# Tuning an antibody against a FabA-like protein

The target is a FabA-like domain-containing protein from Succinivibrio.

Target sequence: MIKPNFFTTSRISENKAVVDMVINPDLYYFEGHFEAQKVLPGVVQIGWAQEFSEELFNIKFEGGSTAVKFTSPILPNDRVKLTLEYLPEKKRLAFEYIITSKDNEKASSGKLVTE

Starting antibody Fv, numbered sequentially along each chain: VH: EVQLVQSGAEVKKPGESLKISCKGSGYRFFVVFFGWVRQMPGKGLEWMGIILQFDSVARYSPSFQGQVTISADKSITTAYLQWSSLKASDTAMYYCARLGFLFAPGERFLWGQGTLVTVSS VL: DIVMTQTPLSSPVTLGQPASISCRSSQSLLLGNGNNSLSWLQQRPGQPPRLLIYEASNRASGVPDRFSGSGAGTDFTLKISRVEAEDVGVYYCMQNYGVPFTFGGGTKVEIK

The two are predicted to dock like this:
Amino acid sequence: MIKPNFFTTSRISENKAVVDMVINPDLYYFEGHFEAQKVLPGVVQIGWAQEFSEELFNIKFEGGSTAVKFTSPILPNDRVKLTLEYLPEKKRLAFEYIITSKDNEKASSGKLVTE
Amino acid sequence: EVQLVQSGAEVKKPGESLKISCKGSGYRFFVVFFGWVRQMPGKGLEWMGIILQFDSVARYSPSFQGQVTISADKSITTAYLQWSSLKASDTAMYYCARLGFLFAPGERFLWGQGTLVTVSS
Amino acid sequence: DIVMTQTPLSSPVTLGQPASISCRSSQSLLLGNGNNSLSWLQQRPGQPPRLLIYEASNRASGVPDRFSGSGAGTDFTLKISRVEAEDVGVYYCMQNYGVPFTFGGGTKVEIK
């Protein structure tokens, strides 16, 4: 599969939303790679944060990011929560992935440059 | 405005190599897939394969596996389609496409203008 | 591979009359969130393809409201409520549920 099979979007406010998802093991990003290294690529995490944010907040990205950290791998079958917050005054979209199936372990966070 | 701009039309002979390109013009930063689509004269559209931008691994439709090479330039967001040895049956229009992960509309789902490749003896 | 079957192959239509195009997939395109990973594309003569409908039923930006998509799972329909001269071309359904992506065979819409 190319898309997450199970996700639920919850809008918290005009500029804040949460996406809950299960990382389906049949995602194509896990195929043909080292078995011990089946991790959700960081670029996919950023790409999903961008696409959800464009749909939810109707924003455009300029390219560039600040404070991006990948602290724990997201693996097949993980349950994750993606928190998105649009900060229009700062021209930033803040994102955070938490692995809810692993006691809310932080997986990644960062800010993406918006218009 | 964001567009995909493909390299110009090609006239080649059987056995020659070829590399054509697809570049985002007016491009804002997106993490996307690039894909290549063939349209043989008078025929429909066929997906050849896709590549995730910033990834070196392409995925091919079975009939194109081993027939072409799809690659991307990580520094300038350009995708490539390459033949090591062209055949007359490779005569077709070749489109590049850019797709998002979630198939969101707008600047993520775009088509290039096409590159006509003519292979004749 | 997911096989996409379109009918009819050709749809000659009187100007101002409706057109309906069917697309069937060999497996369900339904995601667990209720979305269907199906698009409709228009290719006017001599032009590249253009996105009309995404996720089975959503019109892309700038697409006239005479175009509508419906269906779910394995059966999908594109309708043009009143065909105009500019609607002449070939229409394709496309799935990006699985890799490789695949197209339907196309439906030629023309004015009779």

All structures and outcomes here are computed rather than measured, so they are likely but unverified predictions.

## Round 1: heavy Phe30His

Q: Heavy Phe30, in CDR-H1, only grazes target Gln50 and Glu54. How does Phe30His alter the interaction?

A: The predicted interaction is essentially unaltered. His30 hydrogen-bonds to target Glu54, but heavy Arg28 comes against the similarly charged target Lys60, which may offset the gain. The starting design remains the template for further changes.

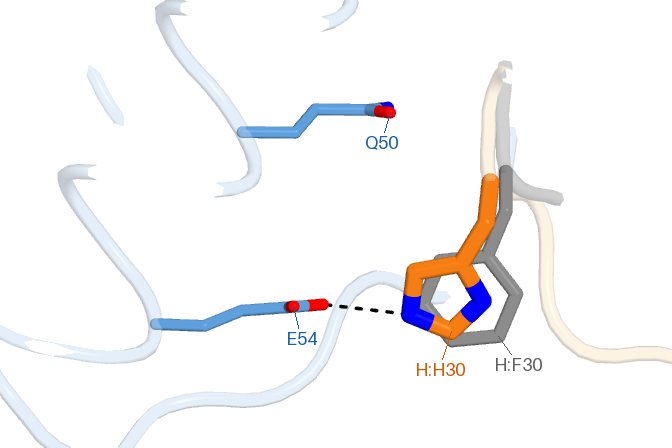
Heavy Phe30His beside target Gln50 and Glu54, with the old side chain gray, the new one orange and target residues blue. Only one of the repeated predictions is pictured each time, with dashes for its possible hydrogen bonds; the text counts only contacts that most of the models share.

## Round 2: heavy Phe30Asn

Q: Heavy Phe30Asn replaces the same ring, loosely set beside target Gln50 and Glu54, with a small amide. Good or bad for binding?

A: Neither, by prediction, and the template stays. Asn30 also hydrogen-bonds to target Glu54, while heavy Phe29 meets target Glu62. The new bond may do little more than replace one to water.

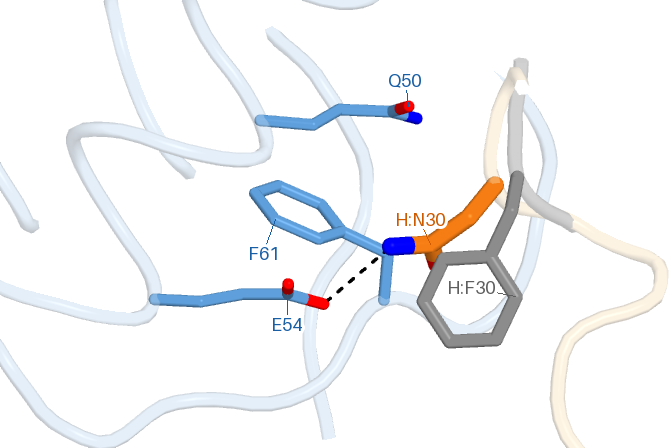
Heavy Phe30Asn with target Gln50, Glu54 and Phe61.

## Round 3: heavy Phe103Asp/light Tyr97Ser

Q: Heavy Phe103, in CDR-H3, brushes target Glu51. Light Tyr97, in CDR-L3, rests on target Met1 and pairs backbones with Ile2. Could Phe103Asp/Tyr97Ser cost the binder some grip?

A: Yes, the predicted grip loosens greatly, and both changes are dropped. No reliable bound arrangement emerges, so there are no new contacts to read. An aspartate near target Glu51 may be repelled, and serine offers little packing surface, but the effects cannot be separated.

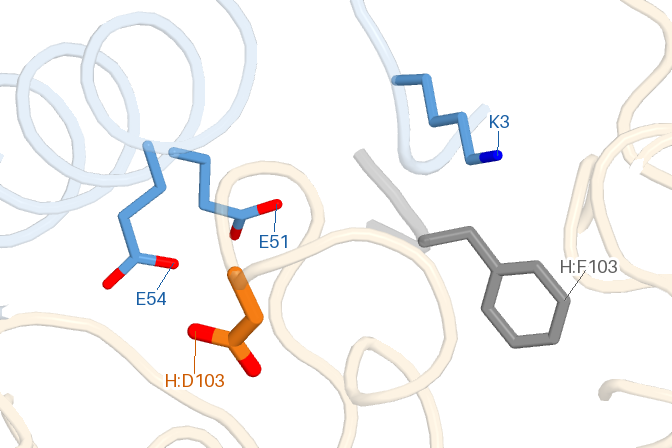
Heavy Phe103Asp, laid onto the template's pose, with target Lys3, Glu51 and Glu54.

## Round 4: heavy Phe101Ala/light Leu31Asp

Q: Heavy Phe101, in CDR-H3, nestles among target Tyr29, Val44, Gly47, Trp48 and Glu51, bonding to the last through its backbone. Light Leu31, in CDR-L1, leans on target Lys3. What does Phe101Ala/Leu31Asp do to the interaction?

A: The modelled interaction is enhanced, and this becomes the template. Ala101 keeps only the backbone bond, while Asp31 forms a salt bridge with target Lys3. Heavy Tyr27 gains target Glu54 and Lys60, though a few contacts elsewhere lapse. The charge pair may help, and removing the ring may let the loops resettle, but neither change is tested alone.

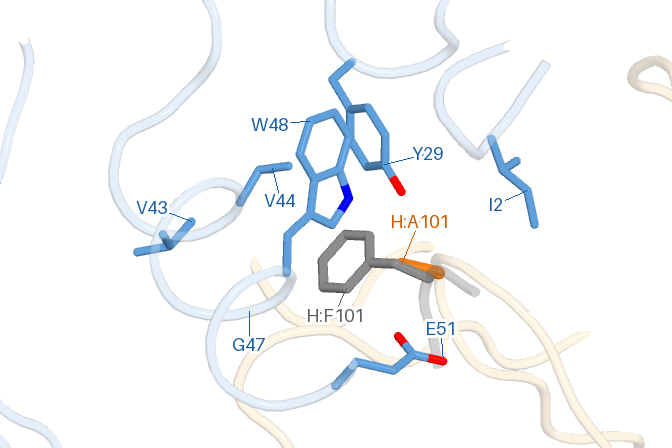
Heavy Phe101Ala with target residues including Tyr29, Val44, Gly47, Trp48 and Glu51.

## Round 5: heavy Phe30Thr

Q: Heavy Phe30 now lies against target Ile46, Gln50, Gly63 and Leu112, with a backbone hydrogen bond to Gln50. Is Phe30Thr good or bad for binding?

A: Bad, as computed, so Phe30 stays. Thr30 trades those contacts for a hydrogen bond to target Glu54, and heavy Tyr27 loses target Glu54 and Lys60. With the ring now seated in a largely nonpolar patch, replacing it probably costs more than it did in the starting design.

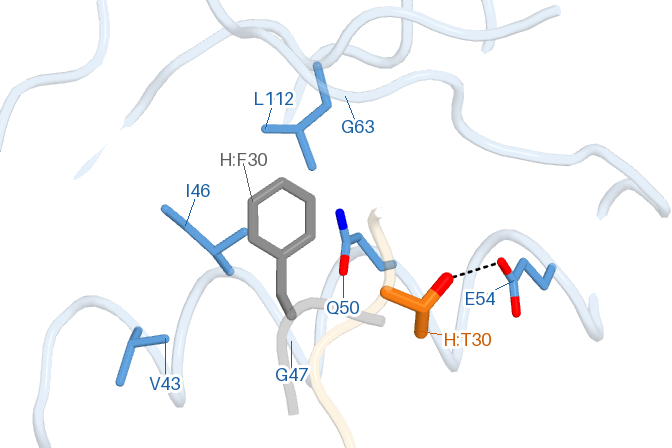
Heavy Phe30Thr with target residues including Ile46, Gln50, Glu54, Gly63 and Leu112.

## Round 6: heavy Phe33Tyr/Leu52Gly

Q: Heavy Phe33, in CDR-H1, touches target Ile2, Tyr28 and Tyr29, and heavy Leu52, in CDR-H2, also meets that Tyr29. Could Phe33Tyr/Leu52Gly weaken the grip?

A: Yes, the modelled grip loosens, and the template is unchanged. Tyr33 keeps target Ile2 and Tyr28, while Gly52 scarcely reaches Tyr28. Both lose target Tyr29, which heavy Phe54 picks up. The hydroxyl may fit poorly among these rings, or glycine may leave the loop too flexible.

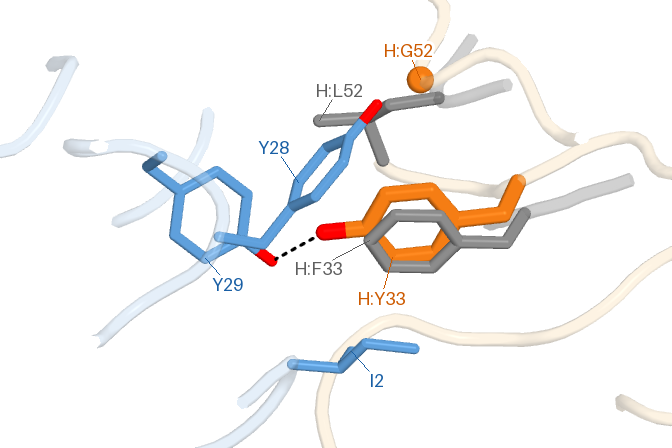
Heavy Phe33Tyr/Leu52Gly with target Ile2, Tyr28 and Tyr29.

## Round 7: heavy Arg108His/light Tyr97Val

Q: Heavy Arg108, in CDR-H3, forms salt bridges with target Glu51 and Glu54, and light Tyr97 rests on target Met1. How does Arg108His/Tyr97Val affect the interaction?

A: The predicted interaction is diminished, and neither change is kept. Val97 still touches target Met1, but His108 makes only a hydrogen bond to target Glu54. A shorter, mostly neutral histidine probably suits these acids less well, although the valine may also contribute.

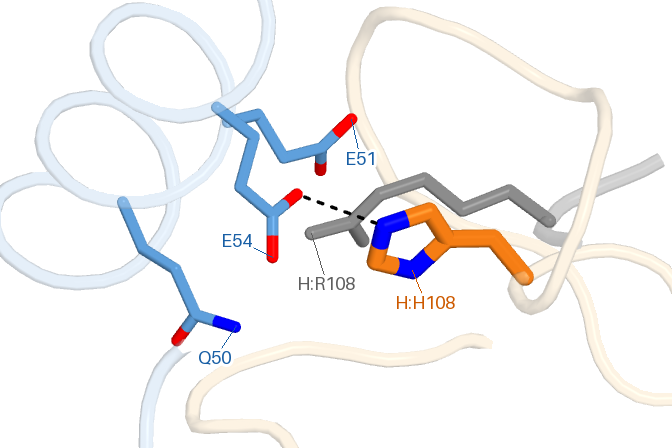
Heavy Arg108His with target Gln50, Glu51 and Glu54.

## Round 8: heavy Phe30Leu

Q: Heavy Phe30Leu offers another nonpolar side chain where the ring meets target Ile46, Gln50, Gly63 and Leu112. Good or bad for binding?

A: Bad, in the prediction, so the template keeps Phe30. Leu30 reaches only target Ile46, and heavy Arg28 loses its backbone bond to target Gln50. The patch appears to need the ring's breadth as well as its hydrophobicity.

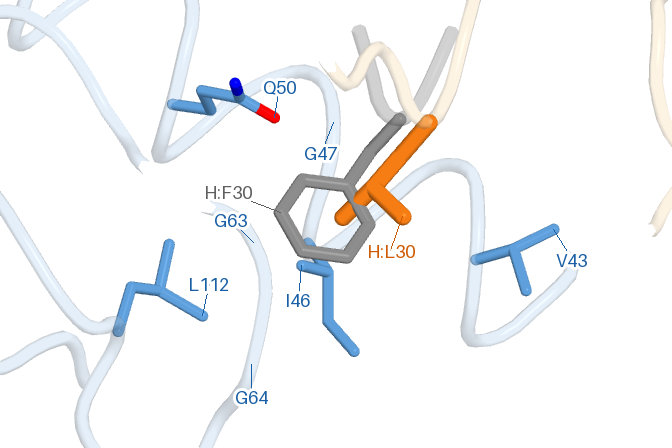
Heavy Phe30Leu with target residues including Ile46, Gln50, Gly63 and Leu112.

## Round 9: heavy Ile50Leu

Q: Heavy Ile50, in CDR-H2, sits against target Tyr28. Could Ile50Leu cost some grip?

A: No, the computed grip stays about as before, and the template stands. Leu50 only skims target Tyr28, suggesting that this particular contact contributes little.

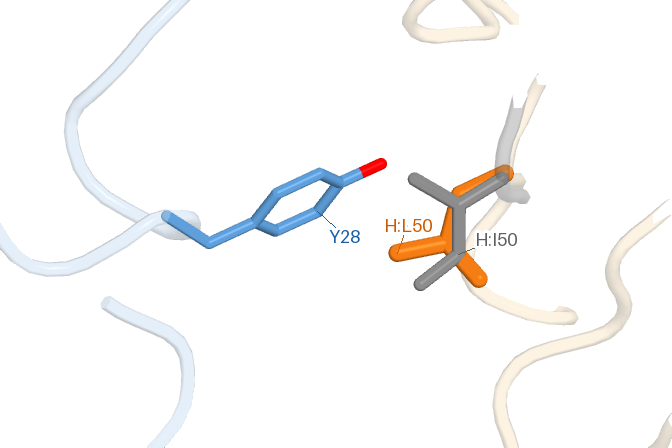
Heavy Ile50Leu with target Tyr28.

## Round 10: heavy Pro105Lys

Q: Heavy Pro105, in CDR-H3, has no lasting contact with the target. How does Pro105Lys alter the interaction?

A: The predicted interaction is enhanced, and Lys105 joins the template. It forms a salt bridge with target Glu55, while contacts shift elsewhere, with heavy Phe30 also reaching target Gly64. A long, positive side chain likely suits the acidic face of the target helix that carries Glu51, Glu54 and Glu55.

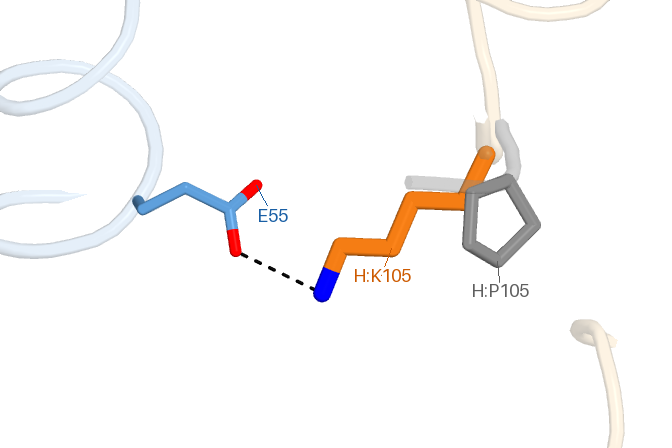
Heavy Pro105Lys with target Glu55.

## Round 11: heavy Lys105Arg/light Gly32Ser

Q: Heavy Lys105 pairs with target Glu55, and light Gly32, in CDR-L1, bonds backbone to backbone with target Asn5. Is Lys105Arg/Gly32Ser good or bad for binding?

A: Neither, as modelled, so the template stays. Arg105 preserves the salt bridge. Ser32 keeps the backbone pairing, hydrogen-bonds to the backbones of target Asn5 and Phe6, and touches Phe6. Either positive residue seems to serve, and serine's extra contacts apparently add little.

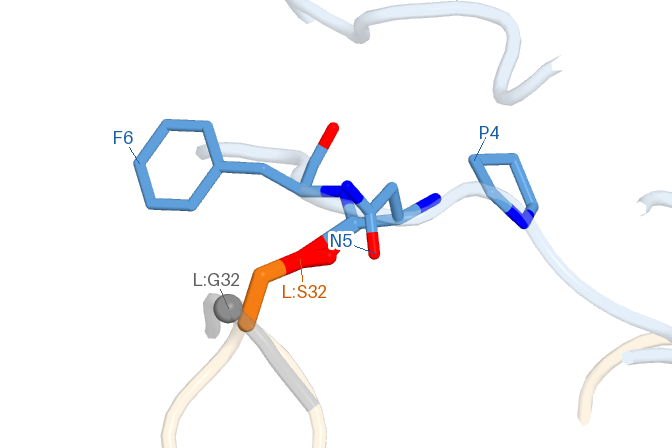
Light Gly32Ser with target Pro4, Asn5 and Phe6.

## Round 12: heavy Tyr27Met/Phe103Lys

Q: Heavy Tyr27, in CDR-H1, lies along target Glu54, Lys60 and Phe61, hydrogen-bonding to Glu54 and the Phe61 backbone. Heavy Phe103 now covers target Glu51, Phe52 and Glu55. Could Tyr27Met/Phe103Lys loosen the grip?

A: Yes, the predicted grip loosens sharply, and the pair is discarded. Met27 has no stable contact. Lys103 keeps a backbone bond to target Glu51 and touches Glu55, but loses Phe52. Giving up two aromatic contacts probably explains the drop, in unknown shares.

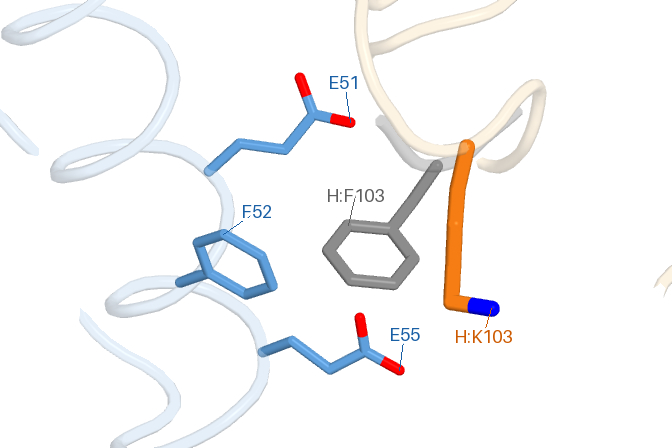
Heavy Phe103Lys with target Glu51, Phe52 and Glu55.

## Round 13: light Gly32Thr

Q: Light Gly32 holds target Asn5 through backbone hydrogen bonds. What does Gly32Thr do to the interaction?

A: It leaves the computed interaction much the same and is not carried forward. Thr32 keeps the backbone pairing and touches target Phe6. As with serine, the backbone seems to matter more than the small side chain.

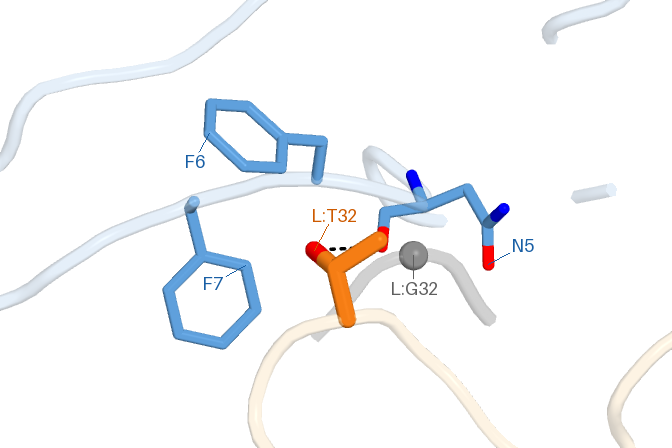
Light Gly32Thr with target Asn5, Phe6 and Phe7.

## Round 14: heavy Gly100Ile

Q: Heavy Gly100, in CDR-H3, makes only glancing contact with target Glu51. Good or bad for binding: Gly100Ile?

A: Very bad, by prediction, so glycine stays. Ile100 presses on target Glu51, while heavy Arg108 stops packing there and heavy Phe30 loses target Gly64. The branched side chain may crowd its neighbors or disturb a loop shape that needs glycine; the contacts alone hardly explain so large a loss.

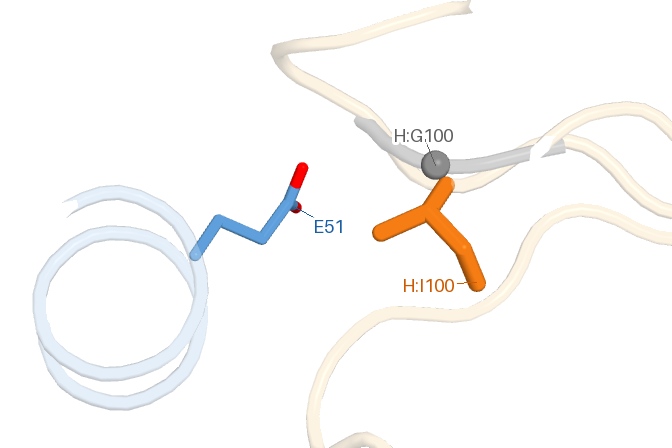
Heavy Gly100Ile with target Glu51.

## Round 15: heavy Phe103Lys/Lys105Tyr

Q: Heavy Phe103 covers target Glu51, Phe52 and Glu55, and heavy Lys105 pairs with that Glu55. Could Phe103Lys/Lys105Tyr cost the binder some grip?

A: Yes, the modelled grip loosens, and the template stands. Lys103 takes over the salt bridge and Tyr105 hydrogen-bonds to target Glu55, but neither touches target Phe52. The ring and the charge seem better placed as they were, though these changes are not isolated.

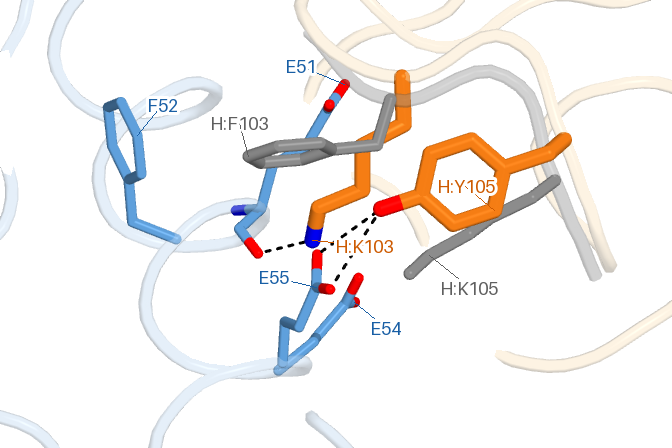
Heavy Phe103Lys/Lys105Tyr with target Glu51, Phe52, Glu54 and Glu55.

## Round 16: heavy Leu52Ala/Ala104Leu

Q: Heavy Leu52 now contacts target Tyr28 and Tyr29, while heavy Ala104, in CDR-H3, has no consistent target partner. How does Leu52Ala/Ala104Leu alter the interaction?

A: The predicted interaction is enhanced, and both changes enter the template. Ala52 touches target Tyr28 and bonds to it through the backbone, and heavy Val57 and Arg59 also gain hydrogen bonds to that residue. Salt bridges from heavy Glu107 to target Lys60 and from light Glu55 to target Lys3 lapse. Alanine may let CDR-H2 settle closer. Leu104 finds no regular contact, but could help indirectly.

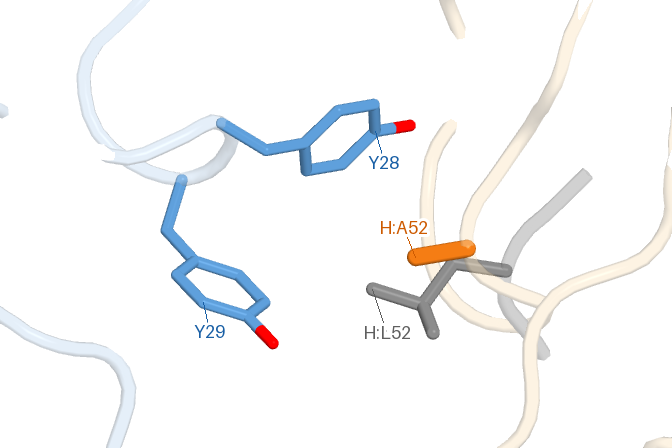
Heavy Leu52Ala with target Tyr28 and Tyr29.

## Round 17: heavy Arg28His

Q: Heavy Arg28, in CDR-H1, touches target Glu62 and bonds through its backbone to target Gln50. Is Arg28His good or bad for binding?

A: Neither, as computed, and Arg28 stays. His28 keeps the backbone bond and rests on target Gly63 instead, suggesting that arginine's charge matters little here.

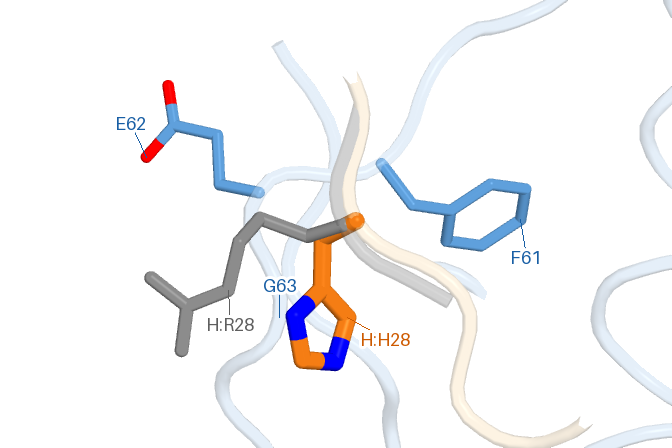
Heavy Arg28His with target Phe61, Glu62 and Gly63.

## What this target wants from a binder

The best design is the template from round 16, carrying heavy Leu52Ala/Phe101Ala/Ala104Leu/Pro105Lys and light Leu31Asp. It is predicted to bind far better than the start, with a confidently modelled interface.

Final sequence: VH: EVQLVQSGAEVKKPGESLKISCKGSGYRFFVVFFGWVRQMPGKGLEWMGIIAQFDSVARYSPSFQGQVTISADKSITTAYLQWSSLKASDTAMYYCARLGALFLKGERFLWGQGTLVTVSS VL: DIVMTQTPLSSPVTLGQPASISCRSSQSLLDGNGNNSLSWLQQRPGQPPRLLIYEASNRASGVPDRFSGSGAGTDFTLKISRVEAEDVGVYYCMQNYGVPFTFGGGTKVEIK

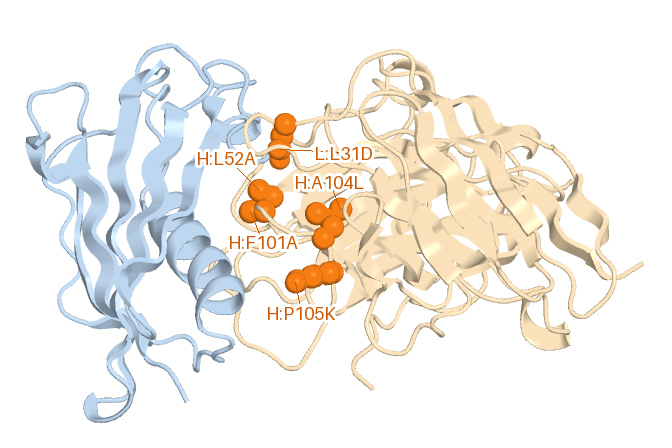
The whole final complex, with the target pale blue, the binder pale orange and side chains that differ from the start as orange spheres.

The predictions favor complementary charges: heavy Arg108 against target Glu51 and Glu54, lysine or arginine at heavy 105 against target Glu55, and light Asp31 against target Lys3. Of the retained changes, only heavy Pro105Lys is shown to help the prediction on its own.

They also favor broad nonpolar contacts. Heavy Phe30 spans the patch around target Ile46 and Leu112, heavy Phe33 meets target Ile2, Tyr28 and Tyr29, and heavy Leu102 and Phe103 cover target Phe52. Elsewhere small residues appear to suit, with glycine at heavy 100 and alanines at heavy 52 and 101, whose backbones bond to target Tyr28 and Glu51 respectively. Heavy 28, heavy 50 and light 32 tolerate the replacements tried.

The predictions argue against bulk at heavy 100 and against shrinking heavy Phe30 once it is seated. Less certainly, since these changes come in pairs, they also disfavor replacing heavy Tyr27, Phe33, Phe103 or Arg108 or light Tyr97, and trimming heavy 52 to glycine. Above all, they discourage trading a well-fitted ring or a salt bridge for a lone hydrogen bond.